Interviewer: The target is an ArsC/Spx/MgsR family protein from an unclassified Enterococcus, possibly just one domain of it: MLTVYSSQNCTSSIKTKRWLEKNNVDFIEKSIAPQSMKSKDIKLLLRMIEDGPSELLNIYYKNIYCEFINHLNINELKFFLNDKPYVIQTPILVDEFRIVTGYNEFELLRFLPKRIERFDLASI

The starting design is an antibody Fv, numbered sequentially along each chain: VH: EVQLVESGGGLVQPGGSLRLSCAASEFTISSDLMSWVRQAPGKGLEWVSVIFFFNLTSYADSVKGRFTISRDSSKNTLYLQMNSLRAEDTAVYYCARDGYPTNFDYWGQGTLVTVSS VL: DIQMTQPPSPLFASVGDRVTITCRASQSIDDLLAWYQQKPGKAPKLLIYKASTLQSGVPSRFSGSGSETEFTLTISSLQPDDFATYYCQQMYALPLTFGQGTKVEIK

How does it sit?

Designer: Every structure and binding effect here is a model's prediction, plausible perhaps, but unmeasured. I'll mark binder residues VH or VL; unmarked ones are the target's.

CDR-H2 covers a largely aromatic, helical patch. VH Phe52 lies against Tyr65 and Phe68, VH Phe53 against Phe80 and Lys84, VH Phe54 against Leu72, Glu76 and Phe79, and VH Leu56 against Phe68. From CDR-H1, VH Leu33 meets Tyr65 and VH Ser31 makes a backbone hydrogen bond to Lys84.

On a neighboring loop, VH Tyr100 touches Tyr60 and Tyr61, and VL Leu32 touches Tyr60. In CDR-L3, VL Tyr92 meets Asn63, while VL Met91 and VL Leu94 rest on Ile64.

Interviewer: What happens with VH phenylalanine 53 to glutamate?

Designer: The calculation sees little difference. Glutamate keeps the ring's contacts with Phe80 and Lys84, reaches Phe68, hydrogen-bonds to Tyr65 and forms a salt bridge with Lys84. Those gains may only repay the cost of partly burying a charge. The starting design remains the reference, our best so far.

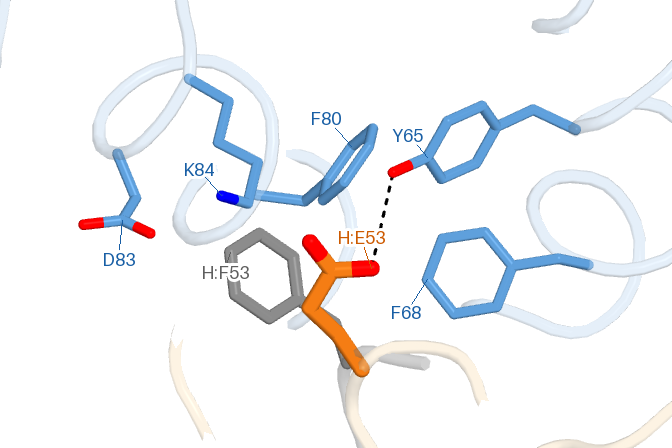
VH phenylalanine 53 (gray) to glutamate (orange), with target Tyr65, Phe68, Phe80, Asp83 and Lys84 in blue. Throughout, dashed lines are the polar contacts of just the one model drawn; the description keeps to bonds found in a majority of the models.

Interviewer: And VH leucine 56 to arginine, with VL tyrosine 92 to tryptophan?

Designer: That pair is predicted to bind better and becomes the reference. Arginine still lies along Phe68, but its charged tip adds a salt bridge to Glu76 and a hydrogen bond to the His71 backbone. The broader tryptophan keeps Asn63 and extends to Ile59. VH Phe53 and VH Phe54 also gain aromatic contacts. Either mutation, or both, could be responsible.

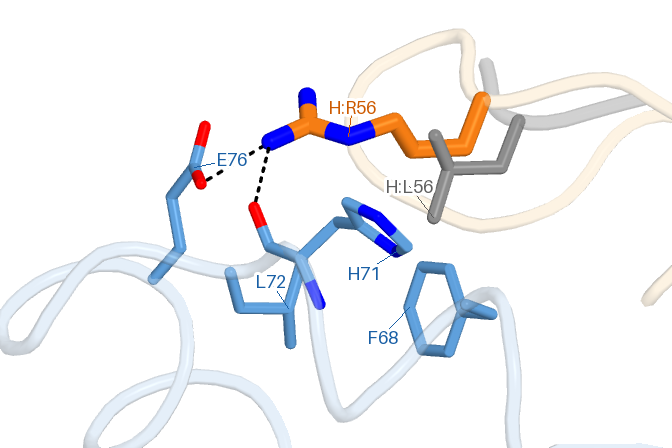
VH leucine 56 to arginine, with target Phe68, His71, Leu72 and Glu76.

Interviewer: What about VL leucine 32 to glutamate, in CDR-L1?

Designer: It is far less likely to bind, by the model, which can no longer place the antibody reliably. Leucine offers Tyr60 a nonpolar surface, and a carboxylate presumably makes a poor substitute. We keep leucine.

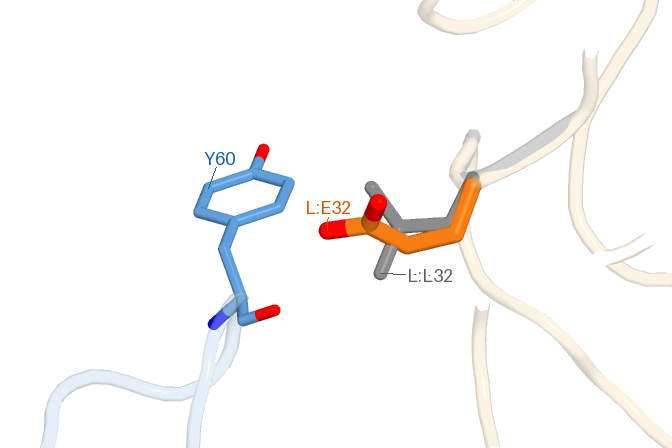
VL leucine 32 to glutamate, laid onto the earlier design's pose, with target Tyr60.

Interviewer: Next is VH phenylalanine 54 to valine.

Designer: This underperforms badly in silico and is dropped. The ring spans Phe68, Leu72, Glu76 and Phe79; with valine, no dependable pose emerges. Valine is hydrophobic too, but probably too short to bridge them.

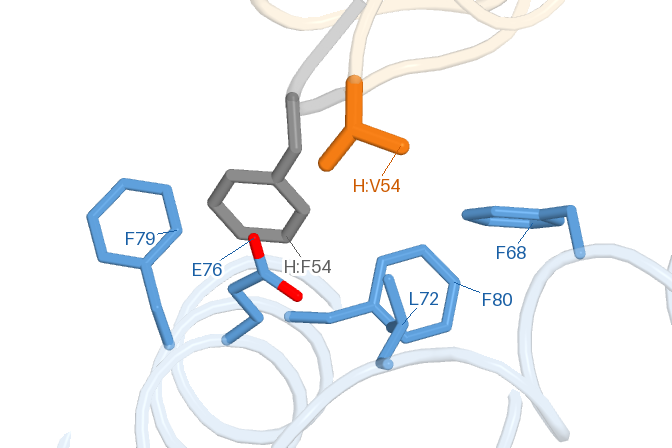
VH phenylalanine 54 to valine, with target Phe68, Leu72, Glu76, Phe79 and Phe80.

Interviewer: How does VH phenylalanine 52 to aspartate fare?

Designer: The calculation disfavors it, so phenylalanine stays. In the reference the ring nestles against Ile64, Tyr65 and Phe68, whereas aspartate only grazes Phe68. The antibody shifts, gaining a hydrogen bond from VH Asp98 to Tyr60 but pulling VH Phe53 off Phe68, Phe79 and Asp83. A short, charged group seems ill suited to this greasy surface.

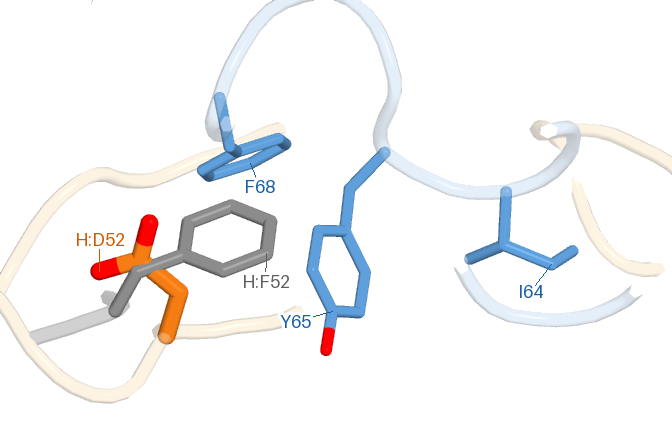
VH phenylalanine 52 to aspartate, with target Ile64, Tyr65 and Phe68.

Interviewer: Suppose we combine VH phenylalanine 54 to lysine and VH tyrosine 100 to isoleucine.

Designer: Predicted binding is much worse, and neither is kept. The Phe54 ring leaves its hydrophobic patch, the Tyr100 ring leaves target Tyr61, and the model finds no trustworthy arrangement. Given the valine result, VH position 54 could explain it, but this step can't apportion blame.

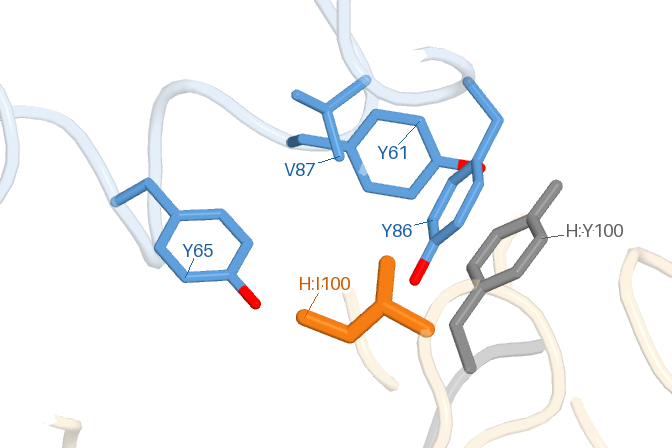
VH tyrosine 100 to isoleucine, with target Tyr61, Tyr65, Tyr86 and Val87.

Interviewer: And VL aspartate 30 to asparagine?

Designer: It is strongly favored by the calculation and becomes the reference. Aspartate only brushes Tyr60, and asparagine only brushes Ile59, so the contacts don't explain the gain. Removing a negative charge beside this nonpolar stretch of loop might help, but that is an inference.

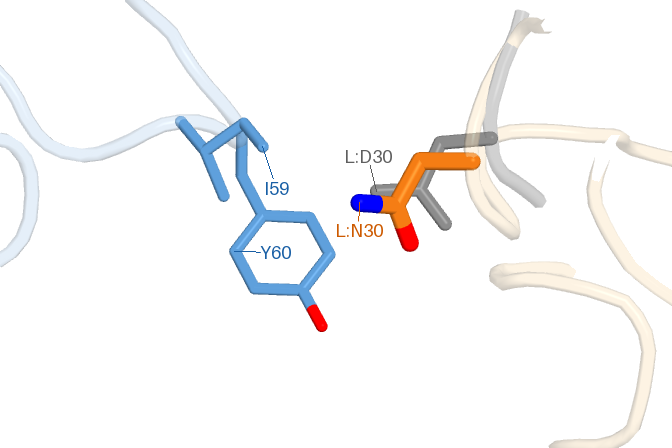
VL aspartate 30 to asparagine, with target Ile59 and Tyr60.

Interviewer: What does VH tyrosine 100 to histidine do?

Designer: It performs about equally in silico, and the reference stands. Tyrosine now lies against Tyr61 and Tyr86. Histidine keeps Tyr86 and hydrogen-bonds to Tyr61, so a smaller, polar ring apparently serves as well.

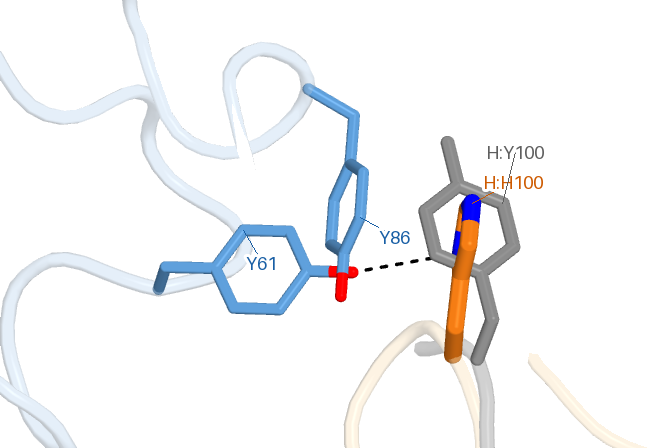
VH tyrosine 100 to histidine, with target Tyr61 and Tyr86.

Interviewer: Now VH phenylalanine 53 to glutamate, together with VL alanine 93 to serine?

Designer: The pair is about as likely to bind, by the model, and isn't adopted. Glutamate holds Phe68 and Phe80 and pairs with Lys84, but gives up Phe79 and Asp83, perhaps an even trade. Serine, like alanine, merely skims Asn63 and Ile64.

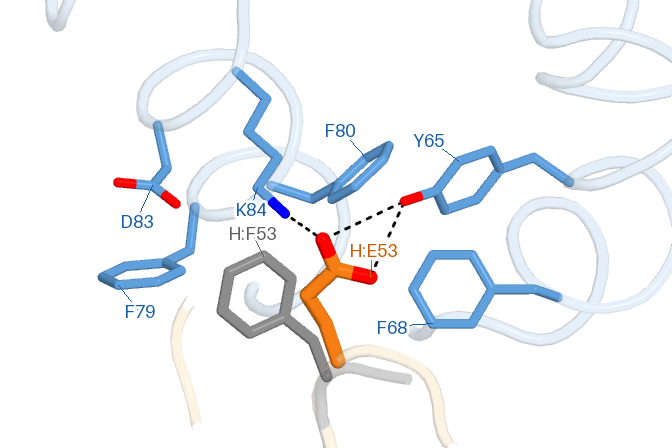
VH phenylalanine 53 to glutamate, with target Tyr65, Phe68, Phe79, Phe80, Asp83 and Lys84.

Interviewer: And VH phenylalanine 53 to glutamate alone, on this reference?

Designer: Again the prediction is level, so phenylalanine remains. Phe79 and Asp83 are exchanged for the Lys84 salt bridge and a hydrogen bond to Tyr65. This spot, where aromatic surface borders charged residues, appears to accept either chemistry.

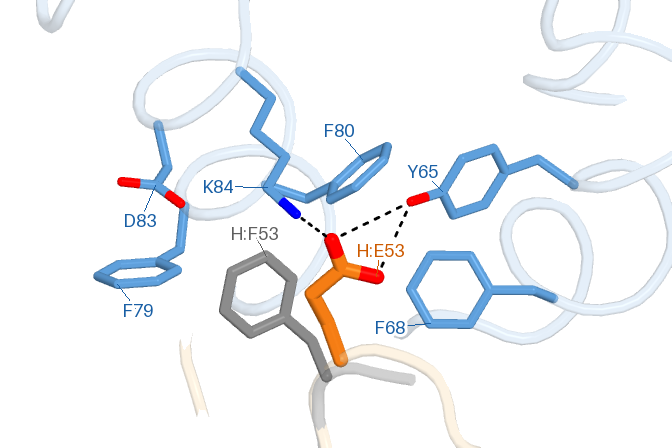
VH phenylalanine 53 to glutamate as a single mutation, with target Tyr65, Phe68, Phe79, Phe80, Asp83 and Lys84.

Interviewer: What about VL leucine 96 to tyrosine, in CDR-L3?

Designer: It is predicted to bind worse and is set aside. Tyrosine rests against Ile64, which leucine hardly reaches, and VH Phe52 gains Ile64 too, while VH Pro101 loses Tyr61. That loss also occurs in the level glutamate steps, so the contacts give no clear cause.

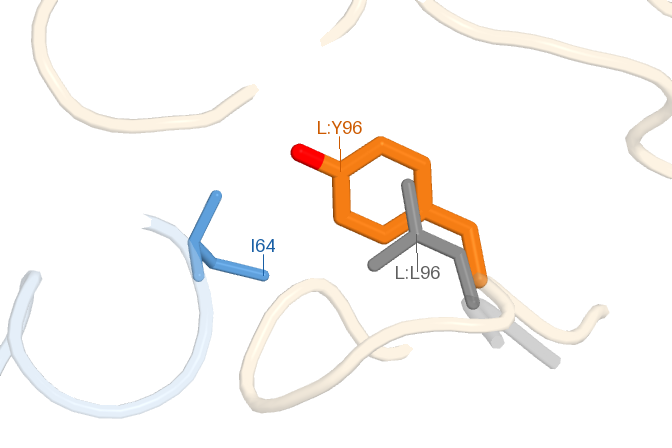
VL leucine 96 to tyrosine, with target Ile64.

Interviewer: Take VH phenylalanine 53 to leucine with VL leucine 94 to glutamate.

Designer: The calculation heavily disfavors them, yielding no convincing complex, and both are discarded. One removes the ring spanning Phe68, Phe79 and Phe80; the other puts a charge where leucine meets Ile64. Since VH position 53 tolerates glutamate, I suspect the VL mutation, though it isn't isolated.

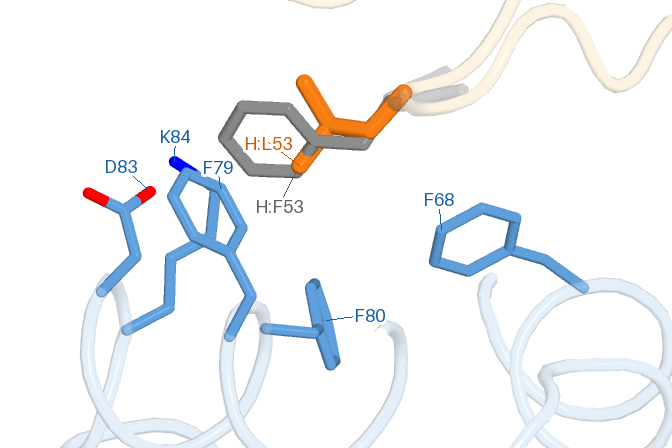
VH phenylalanine 53 to leucine, with target Phe68, Phe79, Phe80, Asp83 and Lys84.

Interviewer: And VL threonine 53 to asparagine, in CDR-L2?

Designer: It underperforms in silico, so threonine stays. Neither residue touches the target consistently. Elsewhere, VH Ser31 regains its Lys84 hydrogen bond and VH Pro101 leaves Tyr61, which doesn't account for the decline.

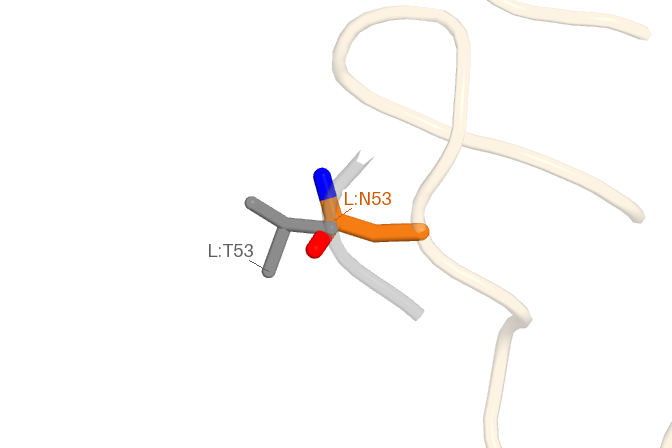
VL threonine 53 to asparagine, with no target residue near enough to draw.

Interviewer: How about VH phenylalanine 53 to tyrosine plus VH tyrosine 100 to histidine?

Designer: Predicted binding is essentially unchanged, and we keep the reference. The new tyrosine preserves the ring's contacts with Phe68, Phe79, Phe80 and Lys84 and hydrogen-bonds to Asp83. Histidine retains Tyr61 and Tyr86 and hydrogen-bonds to Tyr61. Such bonds may simply replace ones made with water.

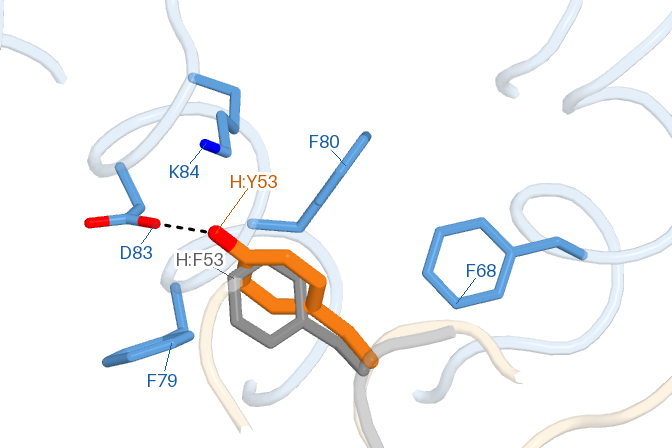
VH phenylalanine 53 to tyrosine, with target Phe68, Phe79, Phe80, Asp83 and Lys84.

Interviewer: Then VH phenylalanine 52 to threonine, with VH threonine 102 to tryptophan?

Designer: By the model, this is much less likely to bind, and it goes no further. The pose becomes uncertain. Threonine removes the ring against Tyr65 and Phe68, while tryptophan adds bulk where CDR-H3 only grazes Ile64. Lost packing would fit the aspartate result, but crowding could also contribute.

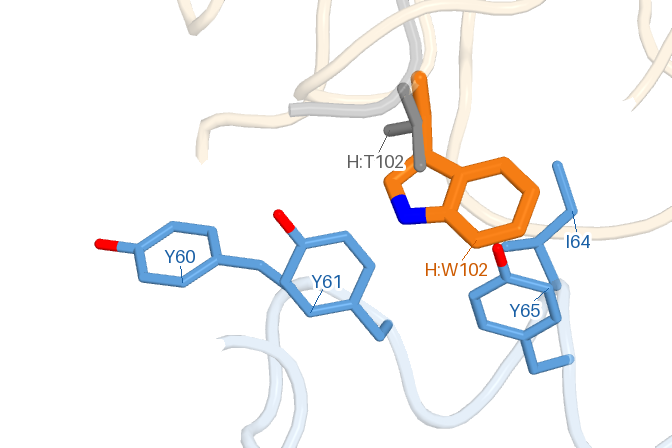
VH threonine 102 to tryptophan, with target Tyr60, Tyr61, Ile64 and Tyr65.

Interviewer: What of VH arginine 56 to glycine and VL lysine 50 to threonine?

Designer: Together they are predicted to bind far worse, so both originals stay. Glycine forfeits the Glu76 salt bridge and most contact with Phe68, and threonine loses lysine's contact with Tyr60. Both remove reach and positive charge, and either could matter.

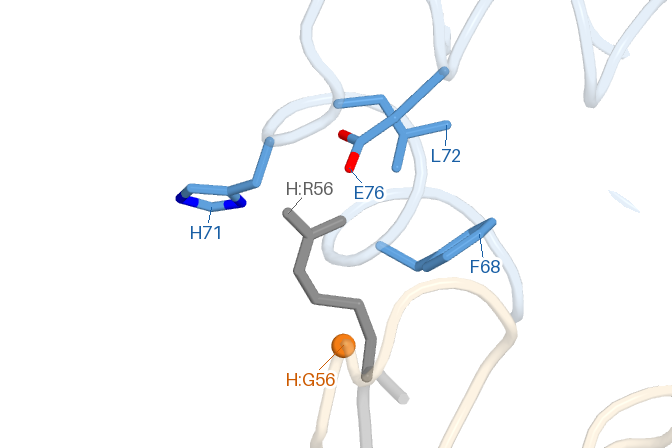
VH arginine 56 to glycine, with target Phe68, His71, Leu72 and Glu76.

Interviewer: And VL aspartate 31 to asparagine, with VL tryptophan 92 to tyrosine?

Designer: This pair falls far behind in silico and isn't kept. Asparagine loses aspartate's faint touch on Tyr60. Tyrosine hydrogen-bonds to Asn63 but no longer covers Ile59. That hints at a role for tryptophan's breadth, although the neighboring charge changes too.

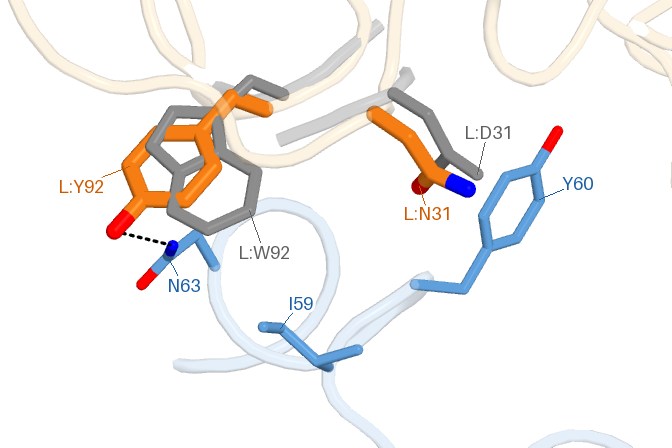
VL tryptophan 92 to tyrosine and VL aspartate 31 to asparagine, with target Ile59, Tyr60 and Asn63.

Interviewer: Which design comes out best overall?

Designer: The one carrying VH leucine 56 to arginine, VL tyrosine 92 to tryptophan and VL aspartate 30 to asparagine. It is predicted to bind far better than the start, with moderate confidence in the interface.

Its sequence is: VH: EVQLVESGGGLVQPGGSLRLSCAASEFTISSDLMSWVRQAPGKGLEWVSVIFFFNRTSYADSVKGRFTISRDSSKNTLYLQMNSLRAEDTAVYYCARDGYPTNFDYWGQGTLVTVSS VL: DIQMTQPPSPLFASVGDRVTITCRASQSINDLLAWYQQKPGKAPKLLIYKASTLQSGVPSRFSGSGSETEFTLTISSLQPDDFATYYCQQMWALPLTFGQGTKVEIK

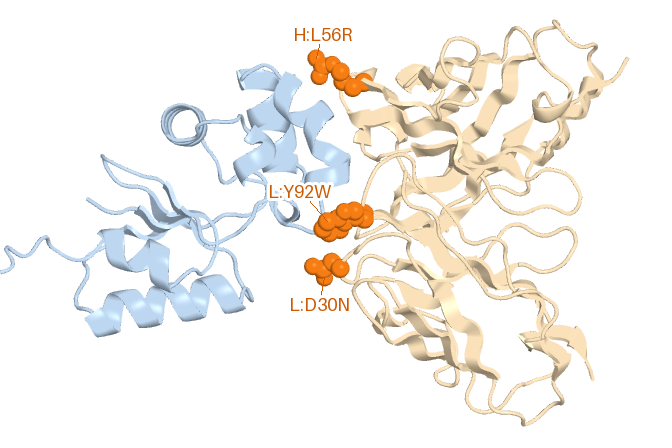
The whole final complex, with the target pale blue, the binder pale orange and side chains that differ from the start as orange spheres.

Interviewer: So what does this target want from a binder?

Designer: The predictions favor aromatic rings at VH 52 and VH 54, covering Tyr65, Phe68, Leu72 and Phe79, with arginine at VH 56 reaching Glu76. On the other side, they favor leucine at VL 32 against Tyr60 and neutral asparagine at VL 30. Tryptophan at VL 92 over Ile59, leucine at VL 94 on Ile64 and lysine at VL 50 beside Tyr60 look worth keeping, though, like the arginine, they are only changed in pairs.

There is latitude at VH 53, for phenylalanine, tyrosine or glutamate, and at VH 100, for tyrosine or histidine. The calculations argue against shrinking the rings at VH 52 and VH 54, placing acids on nonpolar surface without a positive partner, and introducing tyrosine at VL 96 or asparagine at VL 53. An added contact or hydrogen bond does not by itself bring better predicted binding.